# Fitting a nanobody to a viral methyltransferase

How can a binder cover greasy side chains without stranding the charges beside them? This site on the cap-specific mRNA (nucleoside-2'-O-)-methyltransferase of Autographa californica nuclear polyhedrosis virus mixes both across helices and loops. All structures and binding effects here are computed, not measured.

Target sequence: MLQQKLNKLKDGLNTFSSKSVVCARSKLFDKRPTRRPRCWRKLSEIDKKFHVCRHVDTFLDLCGGPGEFANYTMSLNPLCKAYGVTLTNNSVCVYKPTVRKRKNFTTITGPDKSGDVFDKNVVFEISIKCGNACDLVLADGSVDVNGRENEQERLNFDLIMCETQLILICLRPGGNCVLKVFDAFEHETIQMLNKFVNHFEKWVLYKPPSSRPANSERYLICFNKLVRPYCNNYVNELEKQFEKYYRIQLKNLNKLINLLKI

Starting nanobody: EVQLVESGGGLVQAGGSLRLSCAASGSLSDGSGMRWYRQAPGKQRELVASIPPTFGTFYVDSVKGRFTISRDNAENTLYLQMNSLKPEDTAVYYCWDRQGPFSPVAYWGQGTQVTVSS

Predicted complex (target, then binder):
Amino acid sequence: MLQQKLNKLKDGLNTFSSKSVVCARSKLFDKRPTRRPRCWRKLSEIDKKFHVCRHVDTFLDLCGGPGEFANYTMSLNPLCKAYGVTLTNNSVCVYKPTVRKRKNFTTITGPDKSGDVFDKNVVFEISIKCGNACDLVLADGSVDVNGRENEQERLNFDLIMCETQLILICLRPGGNCVLKVFDAFEHETIQMLNKFVNHFEKWVLYKPPSSRPANSERYLICFNKLVRPYCNNYVNELEKQFEKYYRIQLKNLNKLINLLKI
Amino acid sequence: EVQLVESGGGLVQAGGSLRLSCAASGSLSDGSGMRWYRQAPGKQRELVASIPPTFGTFYVDSVKGRFTISRDNAENTLYLQMNSLKPEDTAVYYCWDRQGPFSPVAYWGQGTQVTVSS
């Protein structure tokens, strides 16, 4: 029911040109000029509420180019050791020089220099450098869906699963994470997230104000990685927290579509 | 273009076993996850099992311990071994692959029917 309503509105967006959708989205949701990039602001809003970027000695930024999450976190922790992993063959994904060239920032690219978290050699290098060592892991990865918004959950499933495993490899006991997720209508997504959050003392699904309300972007904030995971069933709680944001998204998709019709 | 062709379906009694195969024309994608989905009459297509690009295998809870996904790279073939079959496993089974791990382009097979009689 709710999924069907959301999918219908997302399909409706595809009847308009990409240019008009971008313009309408900006008109509705990008109301004021700001001096900080949107990704920087998203993490700052998460951190103001949950304090996960405070007192960080070592962190890993997964899929983090152009580097605004890393930039924010290093600004609060100037003596920290920072690691970043991002695709090297996509100009919009590479770390900016202002991040990449910092003495306390190390880019992990693997032996073939791909920076691809699906490359087993990259995963091995991450494990060697960051294994059980990070106070914080930031994971802001996504797959380009190229207008296939109703496929976003299915297309991102492998990336999110990979990120959850890297988070569990790299976080020390007591560490925290910030993980970008999208929809969780599919049983496998809920099952994967339930297994993942059992590794933490607490967790919450959160959408920072700087995240545009008509999109599916949400952040799973997890606190205090356990030595041994719980065996809890959080399925109903996960579904409840996602449903809250589905209702907000539905309202704002209707606003966007109504503007495009004018 | 990659074509995916499933085989090995059929009628089986509850408690029985079947092995599904998915043959790919052309090379299977390096590092991309391959998956088995199923669709029961009147229901949405659902994931059954996956070989992610990294990190082991994934199964939905309803099949864990009964089904095993595997891949033979030399034969360009994905398998699903299904044991202890239940009437609830009755569905059309589809294999799924994508052009690359970050590509929005994905391929479905035509499906193979599995019917589990009580």
């Amino acid at each position: 029911m709710l999924q069907q309503k959301l999918n219908k509105l997302k399909d409706g967006l595809n009847t308009f040109s990409s240019k008009s959708v971008v313009c309408a989205r900006s008109k509705l949701f990008d109301k004021r000029p700001t001096r900080r990039p949107r990704c920087w602001r998203k993490l700052s809003e998460i951190d103001k509420k949950f304090h996960v970027c405070r007192h960080v000695d070592t962190f890993l930024d997964l899929c983090g180019g152009p580097g605004e999450f890393a930039n924010y976190t290093m600004s609060l922790n100037p003596l920290c050791k920072a690691y970043g992993v991002t695709l090297t063959n996509n100009s919009v994904c590479v770390y900016k020089p202002t991040v990449r060239k910092r003495k306390n920032f190390t880019t992990i690219t693997g032996p073939d220099k791909s920076g691809d978290v699906f490359d087993k050699n990259v995963v091995f290098e991450i494990s060697i450098k960051c294994g059980n060592a990070c106070d914080l892991v930031l994971a802001d990865g996504s797959v380009d869906v190229n207008g296939r918004e109703n496929e976003q959950e299915r297309l991102n499933f492998d990336l999110i699963m990979c990120e959850t495993q890297l988070i569990l490899i790299c976080l020390r006991p007591g560490g925290n994470c910030v993980l970008k997720v999208f929809d969780a209508f599919e049983h496998e997504t809920i099952q994967m997230l339930n297994k993942f959050v059992n590794h933490f003392e607490k967790w919450v699904l959160y959408k920072p104000p700087s995240s545009r309300p008509a999109n599916s972007e949400r952040y799973l904030i997890c606190f205090n990685k356990l030595v041994r995971p719980y065996c809890n069933n959080y399925v109903n709680e996960l579904e409840k927290q996602f449903e809250k944001y589905y209702r907000i998204q539905l309202k704002n998709l209707n606003k966007l579509i109504n503007l495009l019709k004018i | 273009e990659v074509q995916l062709v499933e085989s090995g379906g059929g009628l089986v009694q509850a408690g029985g076993s079947l092995r599904l195969s998915c043959a790919a024309s052309g090379s299977l994608s390096d590092g991309s996850g391959m998956r088995w989905y199923r669709q029961a009459p009147g229901k949405q297509r659902e994931l059954v099992a996956s070989i992610p690009p990294t990190f082991g295998t994934f199964y939905v809870d309803s099949v864990k311990g009964r089904f095993t996904i595997s891949r033979d790279n030399a034969e360009n073939t994905l398998y699903l071994q299904m044991n202890s079959l239940k009437p609830e496993d009755t569905a059309v089974y589809y294999c799924w692959d994508r052009q690359g791990p970050f590509s929005p382009v994905a391929y479905w097979g035509q499906g193979t029917q599995v019917t589990v009689s009580s």

Numbering is sequential along each chain, not an antibody scheme. The nanobody's binding loops are CDR1, CDR2 and CDR3, and each design edits the running best, initially the starting nanobody.

## 1. T54D and F102Y

What do T54D in CDR2 and F102Y in CDR3 do? The design underperforms badly in silico and is dropped. Originally, T54 rests against target F118 and K120, and F102 against target L87, F118 and L159. No reliable complex emerges to show which edit is responsible.

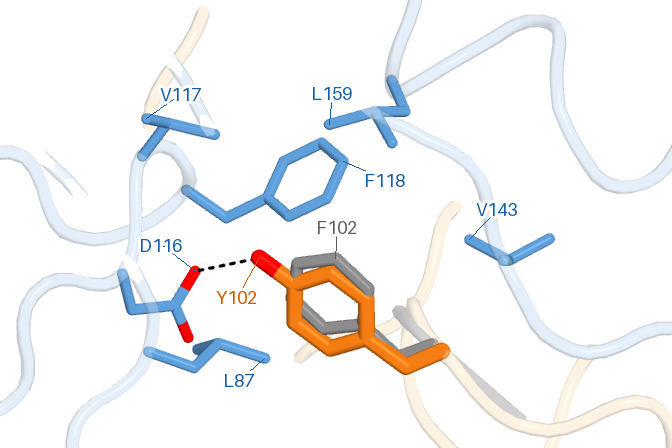
F102Y near target L87, D116 and F118, with the old side chain gray, the new one orange and target residues blue. Only one of the repeated predictions is pictured each time, with dashes for its possible hydrogen bonds; some don't hold up in repeat predictions, and the text doesn't count them.

## 2. F102Y and P104I

What if F102Y comes with P104I, also in CDR3? This design is predicted to bind far more tightly and becomes the running best. Y102 keeps target L87 and F118 and adds a hydrogen bond to D116. I104 retains the backbone hydrogen bond to target R148 and reaches L155. Either gain could matter, and T54D now looks the likelier culprit in design 1.

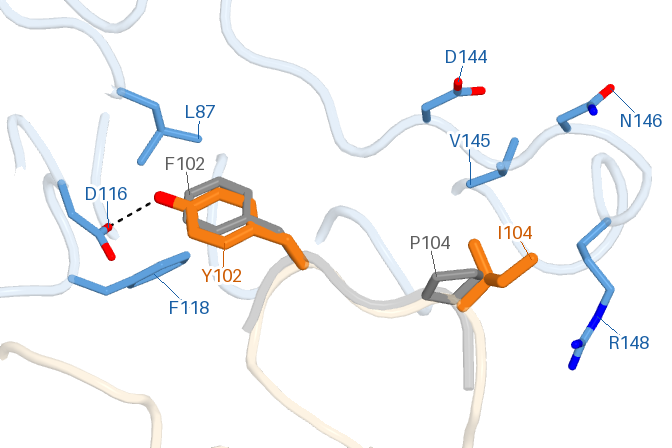
F102Y and P104I beside target D116, F118, V145 and R148.

## 3. P52V and R98Q

How does P52V in CDR2 fare with R98Q in CDR3? The predicted effect is negative, so neither is kept. Binder position 52 trades target M161 for F118 and D158, which its neighbor P53 releases. Q98 preserves arginine's contacts with target L155, leaving the cause unclear.

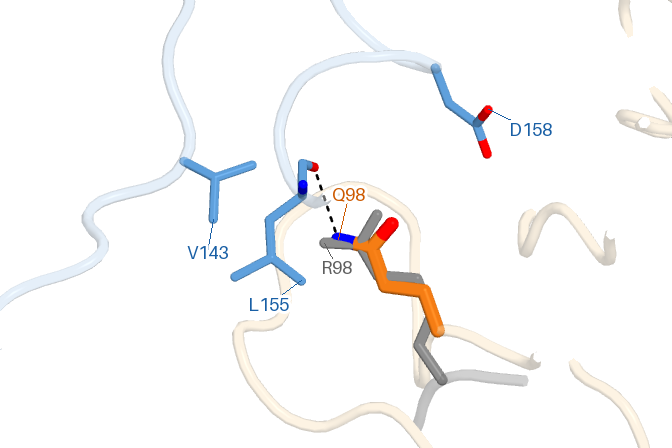
R98Q beside target V143, L155 and D158.

## 4. R98Q and P101V

And R98Q with P101V, both in CDR3? The design is expected to be a weaker binder and is set aside. Q98 still meets target L155, and V101 target F118. Suspicion falls on the repeated R98Q, perhaps because it removes a positive charge near target D158.

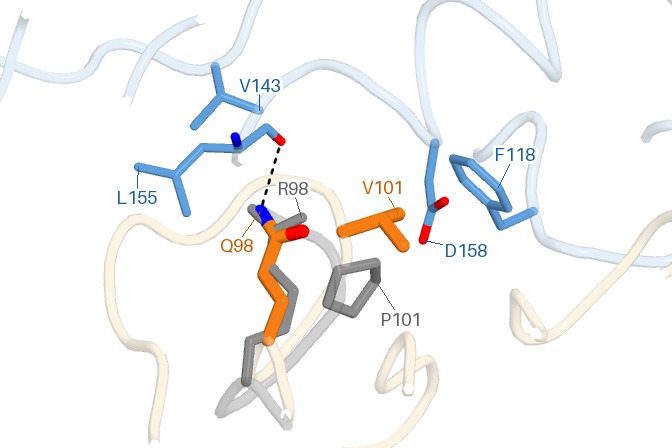
R98Q and P101V with target F118, L155 and D158.

## 5. F55D and P101V

What happens when P101V accompanies F55D in CDR2? The nanobody is predicted to bind much more weakly. V101 still touches target F118, but D55 loses phenylalanine's hold on target V123, C162, Q165, L166 and I169. This mostly nonpolar patch probably cannot repay the cost of stripping water from a carboxylate.

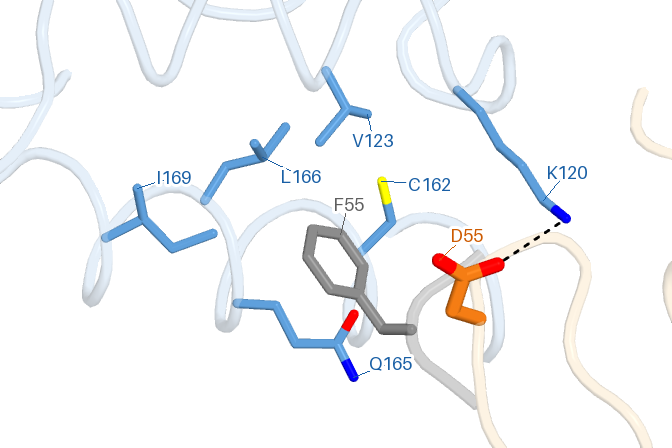
F55D near target V123, C162, L166 and I169.

## 6. P53E, T54S, F58V and Y102R

What about P53E, T54S and F58V in CDR2, plus Y102R? The predicted effect is strongly negative. In the running best, P53, T54 and Y102 surround target F118, while F58 covers target F157, M161 and E188. New charges and smaller side chains may disrupt this packing, but the variant cannot be placed reliably.

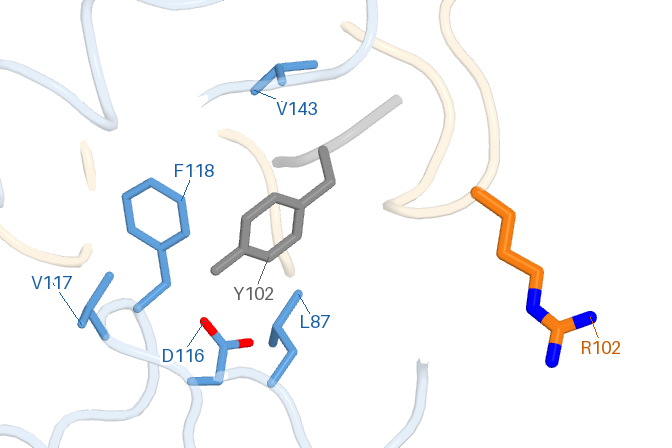
Y102R overlaid on the earlier pose, near target L87, D116 and F118.

## 7. G33D and T54V

How do G33D in CDR1 and T54V in CDR2 play out? They underperform severely in silico, leaving the binding geometry uncertain. G33 grazes target D158, so an aspartate there could be repelled. Valine, meanwhile, removes threonine's hydroxyl beside target F118.

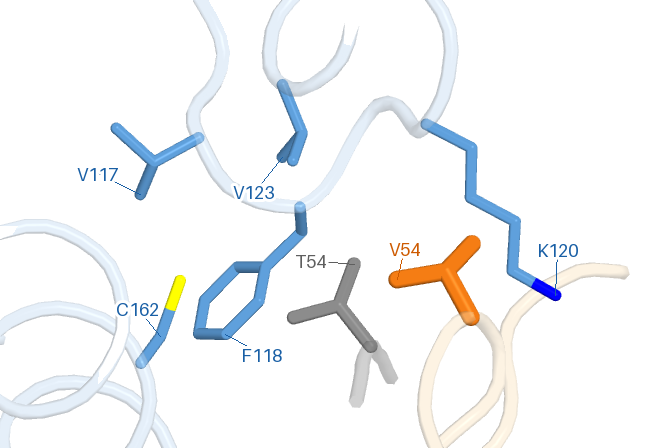
T54V superimposed on the earlier pose, with target F118, K120 and V123.

## 8. R35Y and F55Q

What follows from R35Y in CDR1 and F55Q in CDR2? A far weaker binder is expected, with no dependable structure. Tyrosine cannot reproduce R35's salt bridge to target D158, and glutamine brings a polar amide to the greasy patch around target C162. Either could be costly.

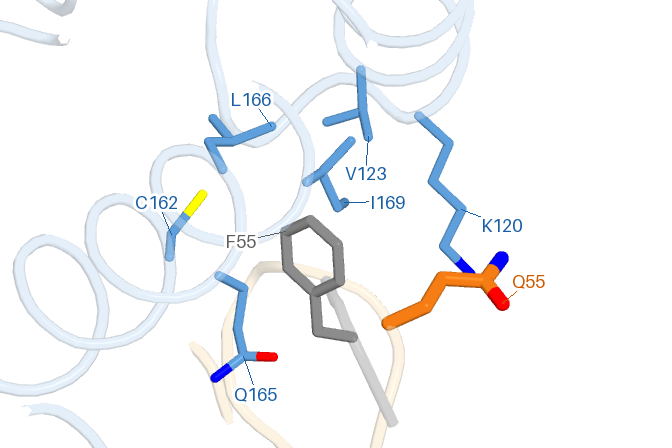
F55Q laid onto the earlier pose, near target V123, C162 and Q165.

## 9. F55M, R98F, Y102H and I104A

What if F55M joins R98F, Y102H and I104A in CDR3? The predicted effect is sharply negative, and design 2 remains the running best. Alanine probably cannot match I104's reach across target V145, R148 and L155, and R98F removes a charge. Without a trustworthy complex, no edit can be singled out.

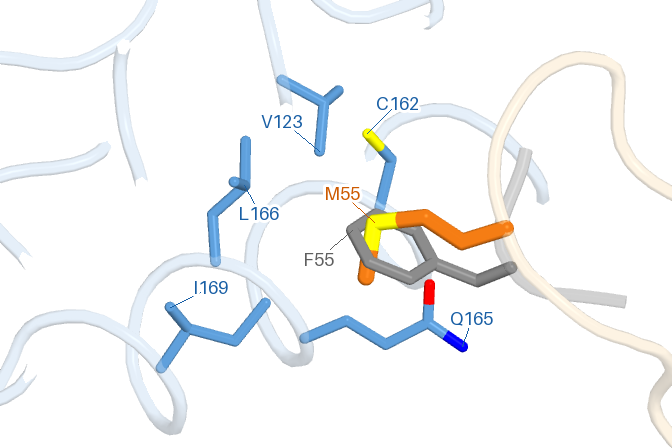
F55M among target V123, C162, Q165 and I169.

## 10. P52V, F55I, P101V and A106T

How do P52V and F55I in CDR2 combine with P101V and A106T in CDR3? The design outperforms the running best in silico and replaces it.

Compared with phenylalanine, I55 gives up target V123, L166 and I169, gains F118, D158 and M161, and hydrogen-bonds through its backbone to Q165. V52 takes over from binder P53 against target F118 and D158, and binder T54 bonds to the backbone of target F118. V101 keeps proline's contact, while T106 only brushes the target.

The gain may come from CDR2 repacking, though no edit is isolated. Both valines are tolerated here, strengthening the case against R98Q and F55D.

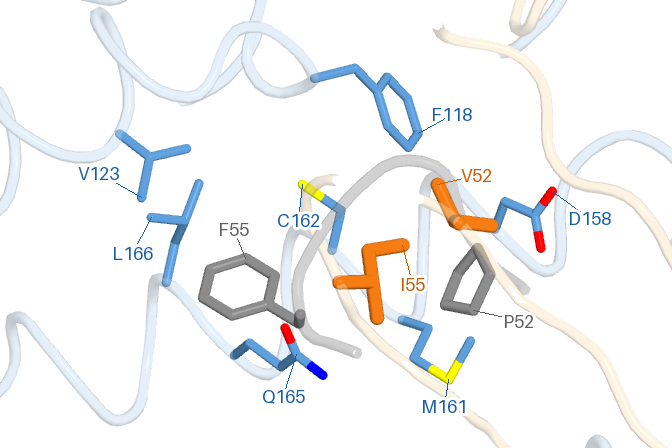
F55I and P52V with target F118, D158, M161 and Q165.

## 11. I55V and Y102N

What comes of I55V with Y102N? The design is predicted to bind more weakly and is not kept. The shorter V55 loses target D158 and Q165. N102 still hydrogen-bonds to target D116 but no longer covers L87 and F118. Lost packing at either position could explain the decline.

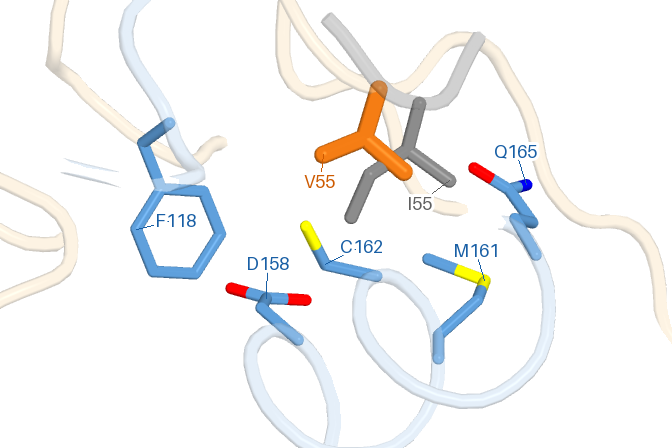
I55V beside target F118, M161, C162 and Q165.

## 12. G33D and Y59F

How does G33D fare alongside Y59F in CDR2? It underperforms heavily in silico, and no credible complex results. Y59 bonds to target Q191 through its backbone, which phenylalanine retains. G33D, shared with design 7, is therefore the likelier cause, plausibly through crowding or repulsion at target D158.

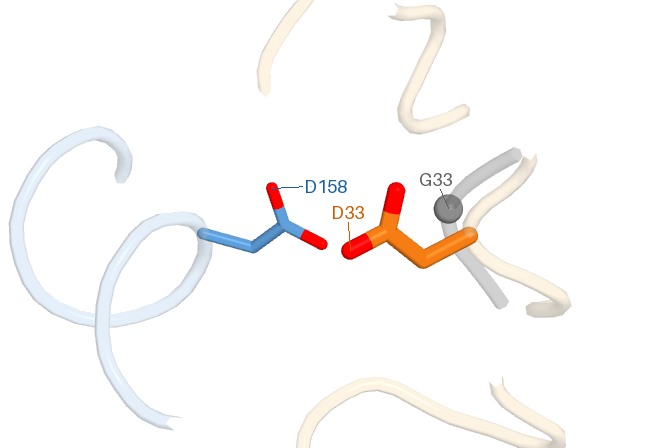
G33D overlaid on the earlier pose beside target D158.

## 13. R35I, F58I, V101Y and T106Y

What do R35I, F58I, V101Y and T106Y do across the three loops? The nanobody is expected to be a much weaker binder, and its placement is unresolved. It loses the charge that pairs with target D158 and the ring against target F157 and M161. The new tyrosines might also crowd CDR3.

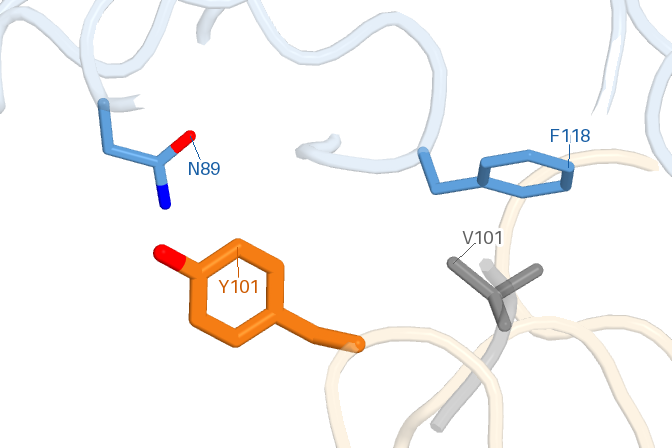
V101Y laid onto the earlier pose, with target N89 and F118.

## 14. T54V, S103A, I104T and T106I

And T54V with the CDR3 edits S103A, I104T and T106I? The predicted effect is large and negative. V54 loses the hydrogen bond to the backbone of target F118, and binder I55 loses its bond to target Q165. T104 keeps its backbone bond to target R148 but stops packing against it. I106 settles against target L155, which A103, like serine, merely skims. The losses apparently outweigh the added nonpolar contact.

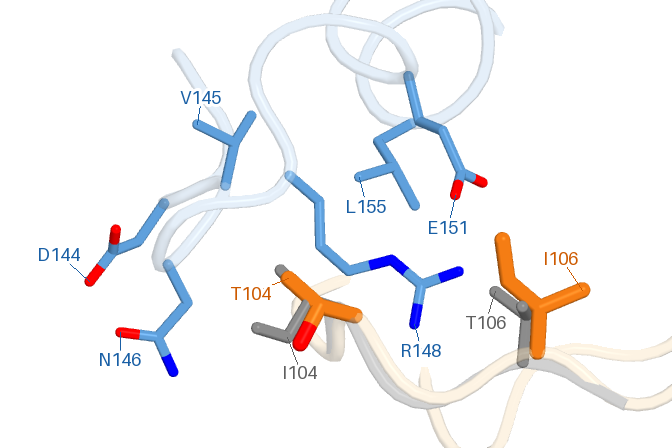
I104T and T106I near target V145, R148 and L155.

## 15. G31K, V52A, T54S and I55G

What if G31K in CDR1 accompanies V52A, T54S and I55G? The design is predicted to bind far more weakly, with no settled orientation. G31 has no lasting contact, whereas V52, T54 and I55 all lean on target F118. Shrinking them together probably hollows out the interface.

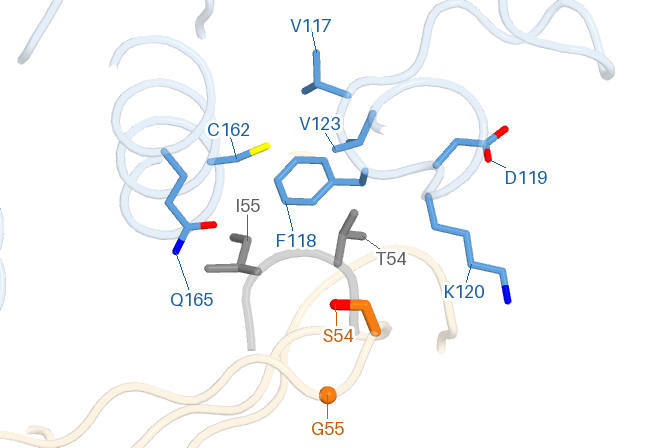
T54S and I55G superimposed on the earlier pose, near target F118, C162 and Q165.

## 16. R35Y, V52H, I55T and W96Y

Where do R35Y, V52H, I55T and the CDR3 edit W96Y lead? They underperform by a wide margin in silico. W96 is peripheral, but R35, V52 and I55 all meet target D158. Disturbing that cluster is a plausible cause, though no reliable structure confirms it.

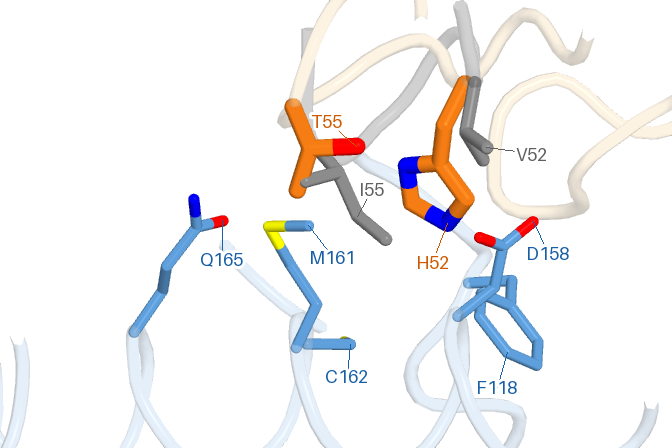
I55T and V52H with target F118, D158 and M161.

## 17. I55D and Y102L

What is the effect of I55D with Y102L? A much weaker binder is expected, and the complex is uncertain. Aspartate would put a negative charge where I55 meets target F118 and D158, echoing design 5. Leucine also cannot supply Y102's hydrogen bond to target D116.

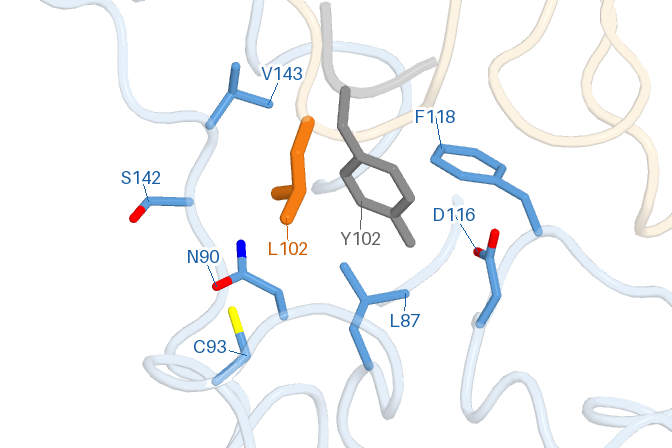
Y102L near target L87, D116 and F118.

## The resulting nanobody

Design 10 is the overall best, carrying P52V, F55I, P101V, F102Y, P104I and A106T. Its interface is modelled with confidence, and it is predicted to bind far more tightly than the starting nanobody.

Final sequence: EVQLVESGGGLVQAGGSLRLSCAASGSLSDGSGMRWYRQAPGKQRELVASIVPTIGTFYVDSVKGRFTISRDNAENTLYLQMNSLKPEDTAVYYCWDRQGVYSIVTYWGQGTQVTVSS

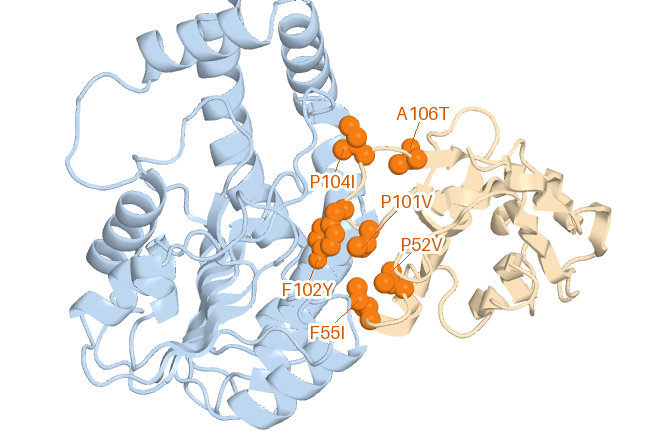
The whole final complex, with the target pale blue, the binder pale orange and side chains that differ from the start as orange spheres.

## What this target wants

Because edits come in groups, preferences at single positions are inferences. The predictions favor enclosing target F118 with binder V52, T54, I55, V101 and Y102. Position 55 suits a sizeable hydrophobic side chain such as isoleucine, while threonine at 54 and tyrosine at 102 each combine packing with a hydrogen bond.

Around this core, they favor R35 paired with target D158, arginine at binder position 98, F58 over target F157 and M161, and I104 against target V145, R148 and L155. They disfavor aspartate at binder positions 33, 54 and 55, removal of either arginine, and trimming the side chains that cover the target's nonpolar surface.